# Designing a minibinder against a bacterial cyclase family protein

The target was a bacterial protein of the cyclase family, possibly a single domain of it. The site centered on a largely hydrophobic beta strand and its neighboring loops, and the binder was an 83-residue miniprotein.

Target sequence: MWRNGRKFFCLFKVVGFLLVNALTRLDGDQNEHLTVEGLKKWEADHGQIPAGAFVAMRTDWSKRWLDGAKMENKDAKGVSHYPGWSLPALKYLYEEGKITASGHETTGTDPGVATTKDDYSLETYILSTNHYQIELLTNLDQVPESGAIVVISFPKPKGGSGFPARVFAILP

Starting binder: LKIVQLQVSEDKKNPQFADKEAAKKFARENGAYLDEKGNLVDEEIIELFDHEGRLVRLKTIQTLEYDEEGNLISNTLEVTEID

Modelled complex:
């Protein structure tokens, strides 16, 4: 009956959809893509990422939002240097780790060095596997590496348009 | 209950309006309302299980503030636990 990203039943919920997941906040690289080697080192230091998690990649890039030039981080050759994911890392998380979803602070999945060349292959991977990501996350420096719950309240379906999704963490 | 808002006013999915009459129409059609300052407000009650497996009920209040030109200048989320 429910079309959902929800992990539980809400007996008194009005129309709309709710996603509730264990939140893993990992550390990304500010100028490079996240590698599977970096992920495995992170897990050695902080524990294995659980199946079903929502994985948020912290890069502090959201602190640049009011400055488009700092967001793009272009070098003298016009190449953008904002962080992103890598295909081995995404496959490790989704295919081996069985995570539910992921999120980042930039506007897209691909790092700036790839999008400068019109390479959006990581976004294509996510869509081709019927997964999704949440973009433009912020305040990840206030979220612990584990123990939080992420809540995503999707807008009501009536009227064809509604309020934007509400995305917040409940801290342990 | 400690809450951290993970998305703010830069979300491109925030509704856009040409004028205040369009915002009022949007509010009526979506079960929202305008406050005394003309901000667009939506309230929601959600239920979930916390870290200890207890059922909790949360009230969320999302407030969208627009300038006189219709540009979004604030997206604030208040989340409180209720009985």
């Amino acid at each position: 009956m429910w079309r959902n990203g929800r992990k539980f039943f809400c007996l008194f919920k009005v129309v709309g959809f709710l996603l509730v997941n264990a939140l893993t906040r990992l550390d990304g690289d500010q100028n490079e893509h996240l590698t599977v080697e970096g992920l495995k080192k992170w897990e050695a230091d902080h524990g294995q990422i659980p199946a079903g998690a929502f994985v948020a990649m912290r890069t502090d890039w959201s602190k640049r939002w009011l400055d488009g030039a700092k967001m793009e981080n272009k070098d003298a050759k016009g190449v953008s240097h904002y962080p992103g994911w890598s295909l081995p890392a995404l496959k490790y998380l989704y295919e081996e780790g069985k995570i539910t979803a992921s999120g980042h602070e930039t506007t897209g999945t691909d790092p700036g060095v790839a999008t400068t060349k019109d390479d959006y292959s990581l976004e294509t991977y996510i869509l081709s596997t019927n997964h999704y990501q949440i973009e433009l996350l912020t305040n990840l420096d206030q979220v612990p590496e584990s123990g939080a719950i992420v809540v995503i309240s999707f807008p009501k379906p009536k009227g064809g348009s509604g309020f934007p999704a509400r995305v917040f963490a409940i801290l342990p | 209950l400690k809450i951290v808002q993970l998305q703010v006013s830069e979300d491109k999915k925030n509704p856009q309006f040409a004028d205040k009459e369009a915002a009022k129409k949007f509010a009526r059609e979506n079960g929202a309302y305008l406050d005394e300052k003309g901000n667009l407000v939506d309230e929601e009650i959600i239920e979930l299980f916390d870290h200890e497996g207890r059922l909790v009920r949360l009230k969320t209040i999302q407030t969208l503030e627009y300038d006189e030109e219709g540009n979004l200048i604030s997206n604030t989320l208040e989340v409180t636990e209720i009985d």

All structures here were predicted, and every verdict on binding was computed from them rather than measured. Each trial modified the best design so far, called the reference, and was compared with it. Replacements were always in the binder.

## The Arg166 region and the strand edge

The first trial changed Asp42 to Glu. This strand residue had rested against target Phe163 and formed a salt bridge with target Arg166. The variant was likely a poorer binder than the reference. Glu42 stayed on Phe163 but paired with target Lys156 instead, while binder Ile46 and Leu48 lost hydrophobic contacts. The longer acid may have fitted less well between the surrounding groups.

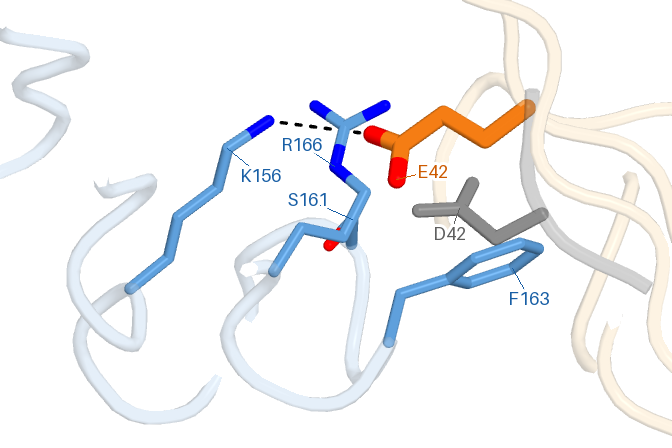
Asp42 to Glu near target Lys156, Phe163 and Arg166, with the old side chain gray, the new one orange and target residues blue. Throughout, dashed lines are the polar contacts of just the one model drawn; the text counts only contacts that most of the models share.

Next came Leu6 to Arg. This loop leucine had lain against target Val167, Phe168 and Ala169, with backbone hydrogen bonds to Thr138 and Val167. Against the reference, the variant lost heavily on predicted affinity. Arg6 found no lasting partner, the binder moved, and its Lys2 and Val4 lost their backbone bonds to the target. Burying a charge on this nonpolar patch was probably too costly.

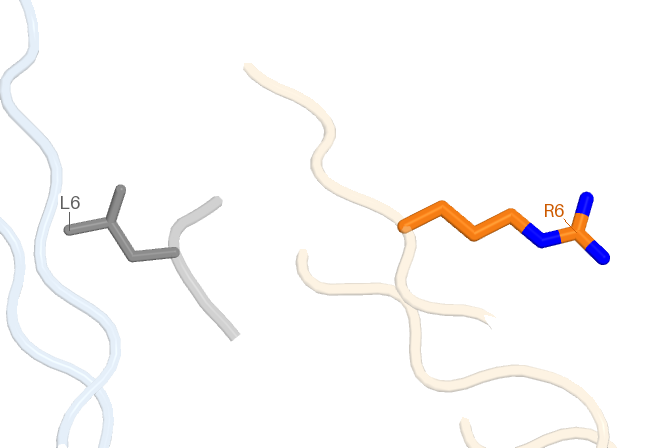
Leu6 to Arg, with the old binder overlaid on the new pose and no target residue near enough to draw.

The third trial combined Ser9 to Leu with Ile46 to Val. Loop residue Ser9 had made no consistent contact, while strand residue Ile46 had touched target Leu18 and Phe168. In this model, the pair appeared to leave the binder better at binding the target, and both were carried forward. Leu9 reached target Trp65, and Val46 kept only Leu18. Covering the tryptophan ring plausibly helped, though neither replacement was tested alone.

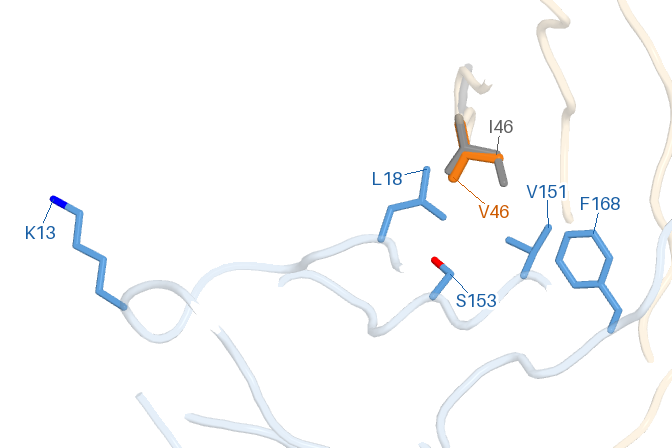
Ile46 to Val among target Leu18, Val151, Ser153 and Phe168.

## From Leu171 to the Phe163 loop

Lys2 to Arg was then paired with Leu77 to Lys. Lys2 had touched target Leu171 and bonded to its backbone, and strand residue Leu77 had leaned on target Arg166 and Phe168. The result was likely a weaker binder than the reference. Arg2 preserved the old contacts, whereas Lys77 held none. A positive charge beside Arg166, in place of hydrophobic cover, was the more probable cause.

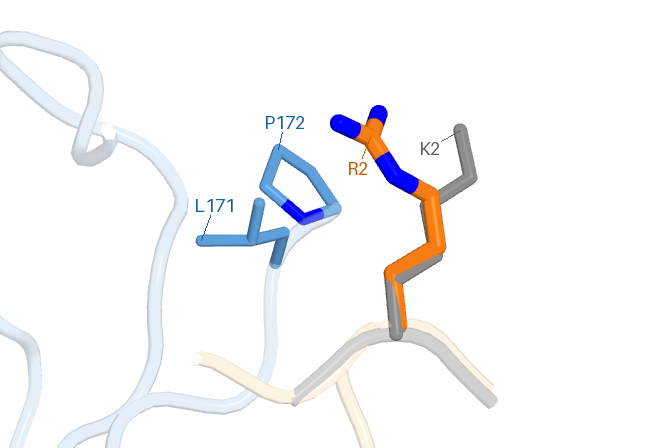
Lys2 to Arg beside target Leu171 and Pro172.

Another trial joined Phe26 to Trp with Glu47 to Asp. Phe26, in the helix, had met target Gly162, and strand residue Glu47 had grazed target Leu18. This variant fell far behind the reference on modelled affinity. Trp26 added target Phe163, and Asp47 brushed target Cys10 and Leu11. The binder also shifted, its Leu48 trading target Val20 and Ile170 for Phe8. The new contacts apparently did not repay the lost ones, but either replacement could have been responsible.

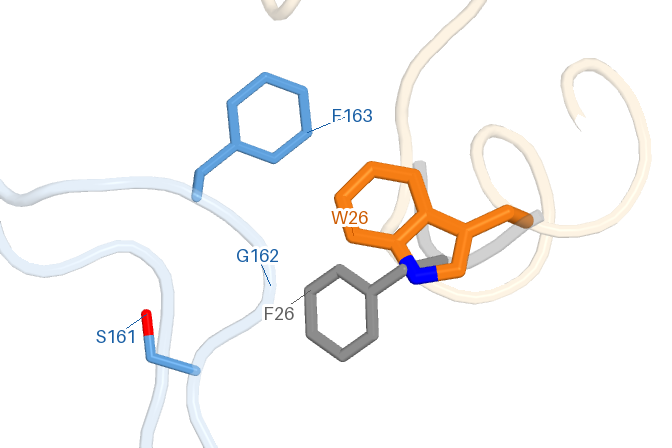
Phe26 to Trp beside target Ser161, Gly162 and Phe163.

Lys2 to Asn came with Glu44 to Asp. Lys2 had adjoined target Leu171, while strand residue Glu44 had hydrogen-bonded to target Ser153 and formed a salt bridge with Arg166. In the model, these replacements appeared to leave the binder worse at binding. Asn2 behaved like the lysine. Asp44 kept the salt bridge but lost Ser153, perhaps for lack of reach, and binder Leu48 and His51 also lost contacts.

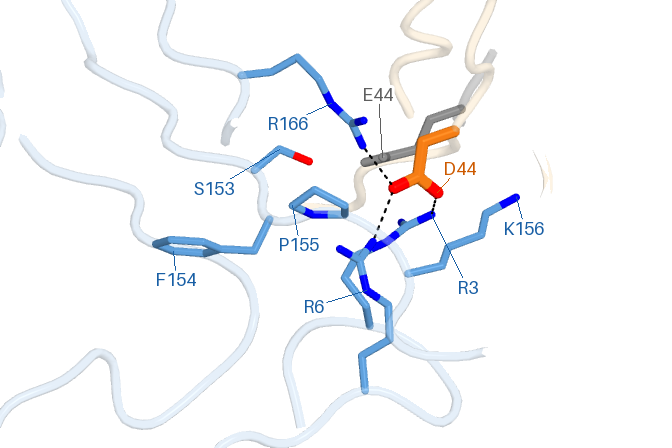
Glu44 to Asp near target Ser153, Lys156 and Arg166.

Leu72 to Phe altered a loop residue that had only skimmed target Pro164. The variant was likely on par with the reference, which was retained. Phe72 made no persistent contact, although binder Asn30 gained one with target Phe163. The position seemed too peripheral for the ring to matter.

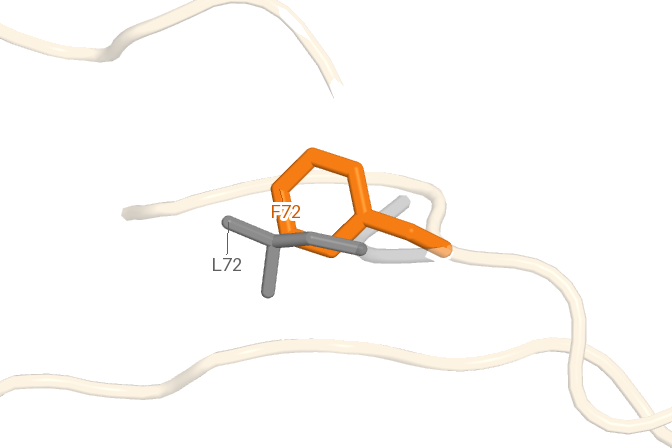
Leu72 to Phe, with the old binder superposed on the new pose and no target residue close enough to show.

## The binder's N-terminal segment and sheet face

Gln5 to Phe was tried with Leu9 to Trp. Gln5, in the first strand, had bonded through its backbone to target Asn139, and Leu9 had covered target Trp65. Against the reference, the variant lost on computed affinity. Phe5 kept the backbone bond, but Trp9 no longer engaged the target. The bulky ring may not have fitted where leucine had, although a cost from Phe5 could not be excluded.

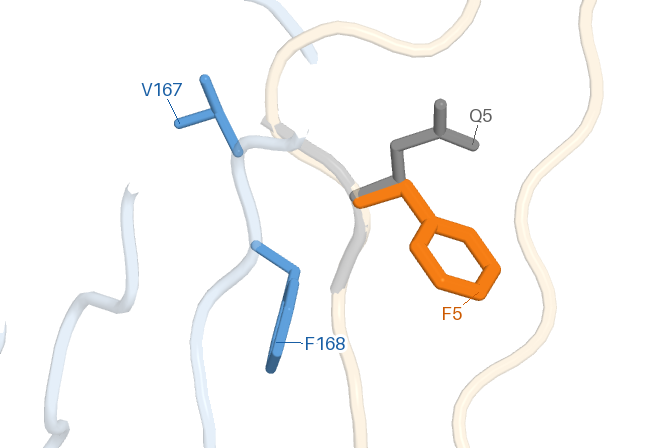
Gln5 to Phe near target Val167 and Phe168.

The next trial combined Leu1 to Ile, Val4 to Gly and Asp11 to His. Leu1 and Asp11 had lightly touched target Ile170 and Leu136, respectively. Val4 had nestled against target Gln142 and Leu171, with a backbone bond to Ala169. In this model, the set appeared to leave the binder much worse at binding. Ile1 settled on Ile170 and His11 on target Pro164, but Gly4 kept only its backbone bond. The binder slipped, losing bonds from its Leu6 and Gln7. Glycine was the likeliest cause, since it removes packing and loosens strands.

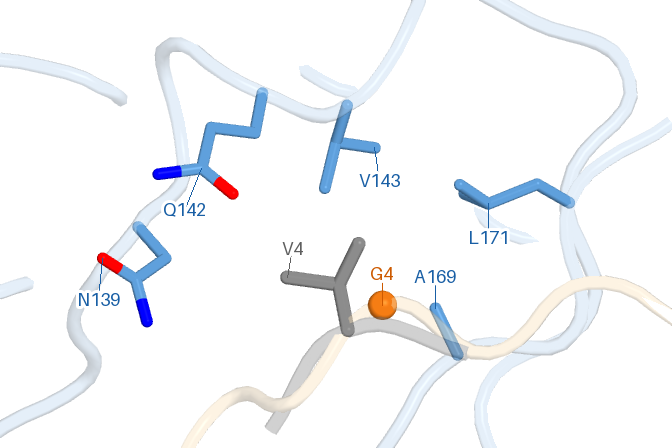
Val4 to Gly among target Gln142, Val143, Ala169 and Leu171.

Lys2 to Met, Leu9 to Asp and Glu29 to Ser followed. Lys2 had contacted target Leu171 and Leu9 target Trp65, while helix residue Glu29 had no regular partner. This was likely a far poorer binder than the reference. Met2 retained the lysine's contacts and Ser29 stayed free, but Asp9 scarcely reached Trp65, and binder His51 lost target Ile149 and Pro172. A short, charged side chain probably suited the tryptophan's surface badly.

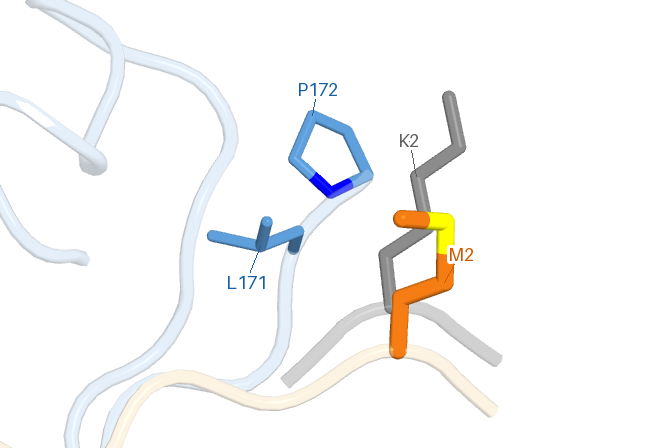
Lys2 to Met next to target Leu171 and Pro172.

Glu44 to Met replaced the acid that had bonded to target Ser153 and Arg166. The variant roughly tied with the reference on predicted affinity and was not kept. Met44 lay against both residues, while binder Leu64 lost target Phe163. Together with the aspartate trial, this suggested that length mattered more here than charge.

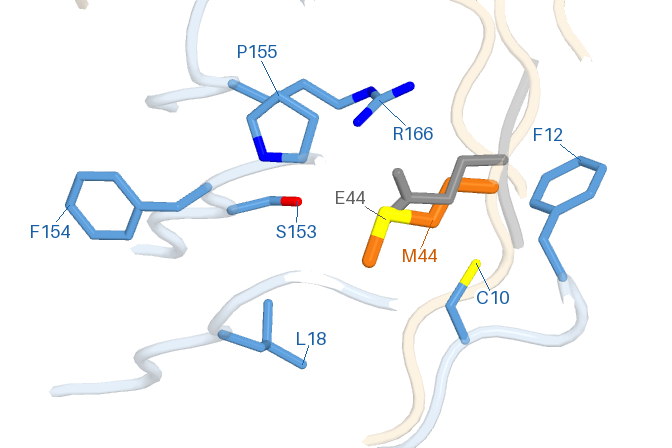
Glu44 to Met near target Leu18, Ser153 and Arg166.

Leu1 to Thr, Glu29 to Tyr and Gln62 to Gly were made together. Leu1 had grazed target Ile170, Glu29 had been unengaged, and strand residue Gln62 had both lain along and hydrogen-bonded to target Arg166. The model appeared to leave this binder worse at binding the target. Thr1 remained marginal, Tyr29 met target Lys158, and binder Glu44 gained a salt bridge with target Lys13. Gly62, however, nearly lost Arg166, which may have outweighed those gains.

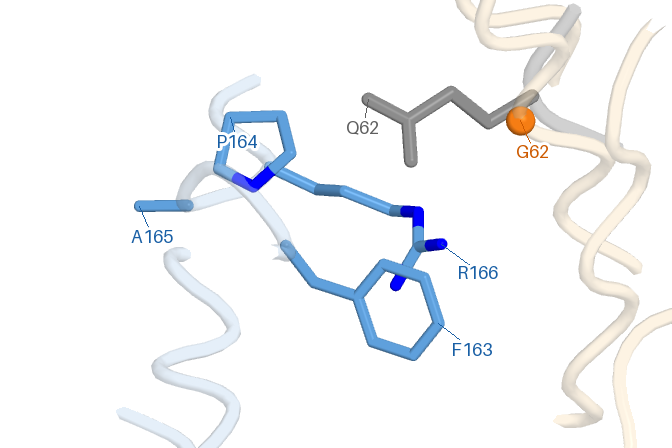
Gln62 to Gly near target Phe163, Pro164 and Arg166.

## Around Trp65, Thr138 and Phe163

Glu10 to Pro changed a loop residue that had made only glancing contact with target Trp65 and Leu136. The variant was likely a better binder and became the reference. Pro10 sat against Trp65 and hydrogen-bonded to it through the backbone. Binder Leu6 gained target Asn139 and Leu140, and binder Gln7 exchanged its bond to Glu135 for one to Thr138. Proline packs well on aromatic rings and may also have stiffened the loop in a useful shape.

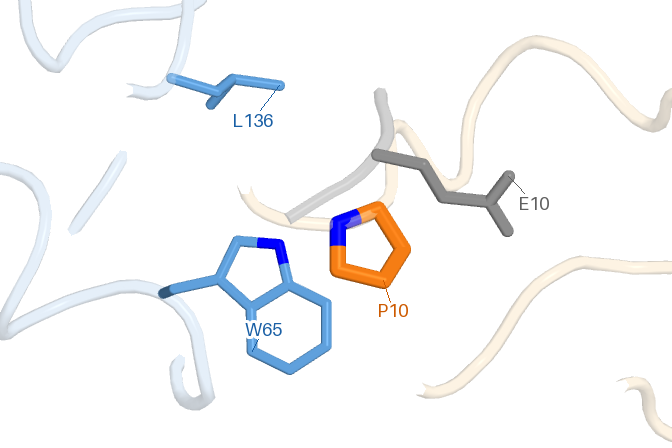
Glu10 to Pro beside target Trp65 and Leu136.

Gln5 to Glu was then tried on the residue whose backbone had bonded to target Asn139. Against the new reference, it lost by a wide margin on predicted affinity. Glu5 kept that bond, but the binder shifted, and its Leu6 and Gln7 gave up their recent gains. The contacts did not explain why the added charge had this effect.

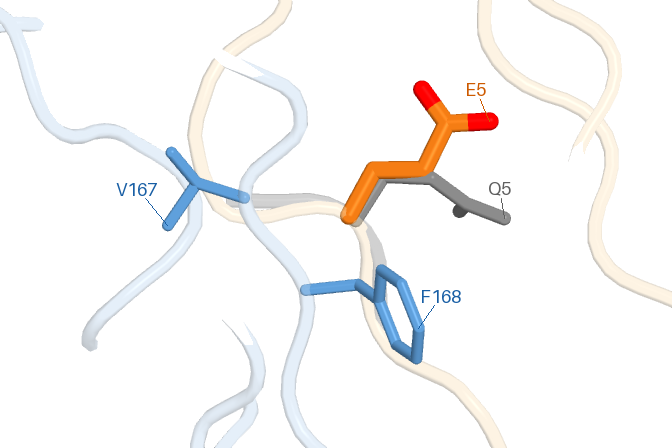
Gln5 to Glu near target Val167 and Phe168.

Val4 to Ile was combined with Asp42 to Trp. Val4 had touched target Gln142, Val143 and Leu171, with its backbone bonded to Ala169, and Asp42 had engaged target Phe163 and Arg166. In this model, the pair appeared to leave the binder no better or worse at binding, so the reference stood. Ile4 lost only Val143, while Trp42 spread over target Val15, Phe163 and Arg166. Nonpolar contact perhaps compensated for the salt bridge.

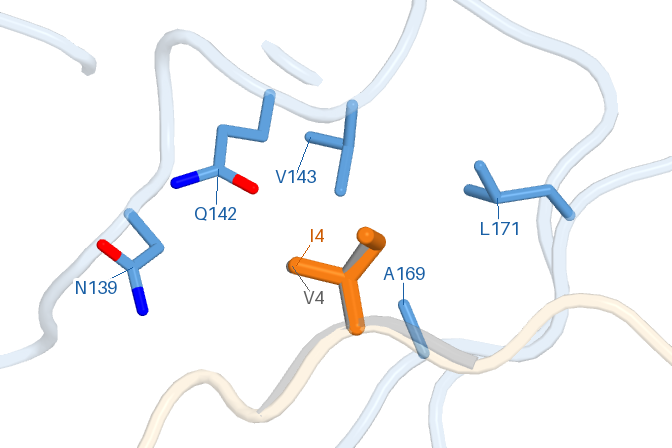
Val4 to Ile among target Gln142, Val143, Ala169 and Leu171.

Gln5 to Glu returned alongside Gln7 to Pro and Asp42 to Ile. Gln5 had bonded to target Asn139, loop residue Gln7 to target Thr138, Ala165 and Val167, and Asp42 had met target Phe163 and Arg166. The variant was likely a better binder than the reference, and all three were kept. Glu5 held its backbone bond, Pro7 bonded to Thr138, and Ile42 lay against target Val14 and Phe163. Binder Val8, Leu9 and Gln16 gained contacts, while Leu6 lost some. Since Glu5 alone had fared badly, a stiffer loop or the new hydrophobic contact may have offset or removed its penalty.

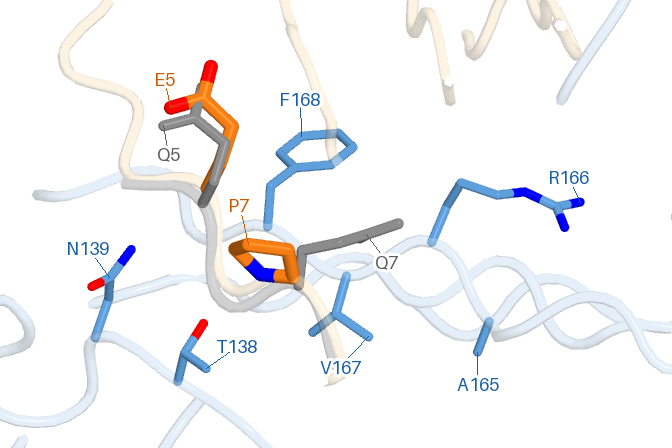
Gln7 to Pro and Gln5 to Glu near target Thr138, Asn139, Val167 and Phe168.

## What the site favored

That design was the overall best, with a confidently modelled interface and far stronger predicted binding than the start. It carried Gln5 to Glu, Gln7 to Pro, Ser9 to Leu, Glu10 to Pro, Asp42 to Ile and Ile46 to Val.

Final binder: LKIVELPVLPDKKNPQFADKEAAKKFARENGAYLDEKGNLVIEEIVELFDHEGRLVRLKTIQTLEYDEEGNLISNTLEVTEID

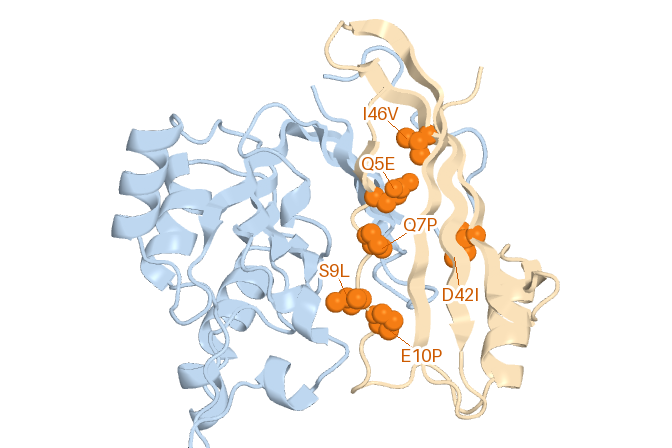
The whole final complex, with the target pale blue, the binder pale orange and side chains that differ from the start as orange spheres.

The predictions favored a binder whose N-terminal backbone paired with target Leu171, Ala169, Val167 and Thr138, supported by a branched hydrophobic residue at binder position 4 and leucine at 6. Target Trp65 was best served by binder Leu9 and Pro10, with Pro7 nearby. On the binder's sheet, the models favored Leu77 over target Phe168, Gln62 against Arg166, and a long side chain, glutamate or methionine, at 44. Position 42 could be hydrophobic and needed no salt bridge.

The predictions argued against arginine at 6, glutamate at 42, and glutamate at 5 on its own. Evidence from combined replacements also disfavored glycine at 4 or 62, aspartate or tryptophan at 9, aspartate at 44, lysine at 77, and Trp26 together with Asp47.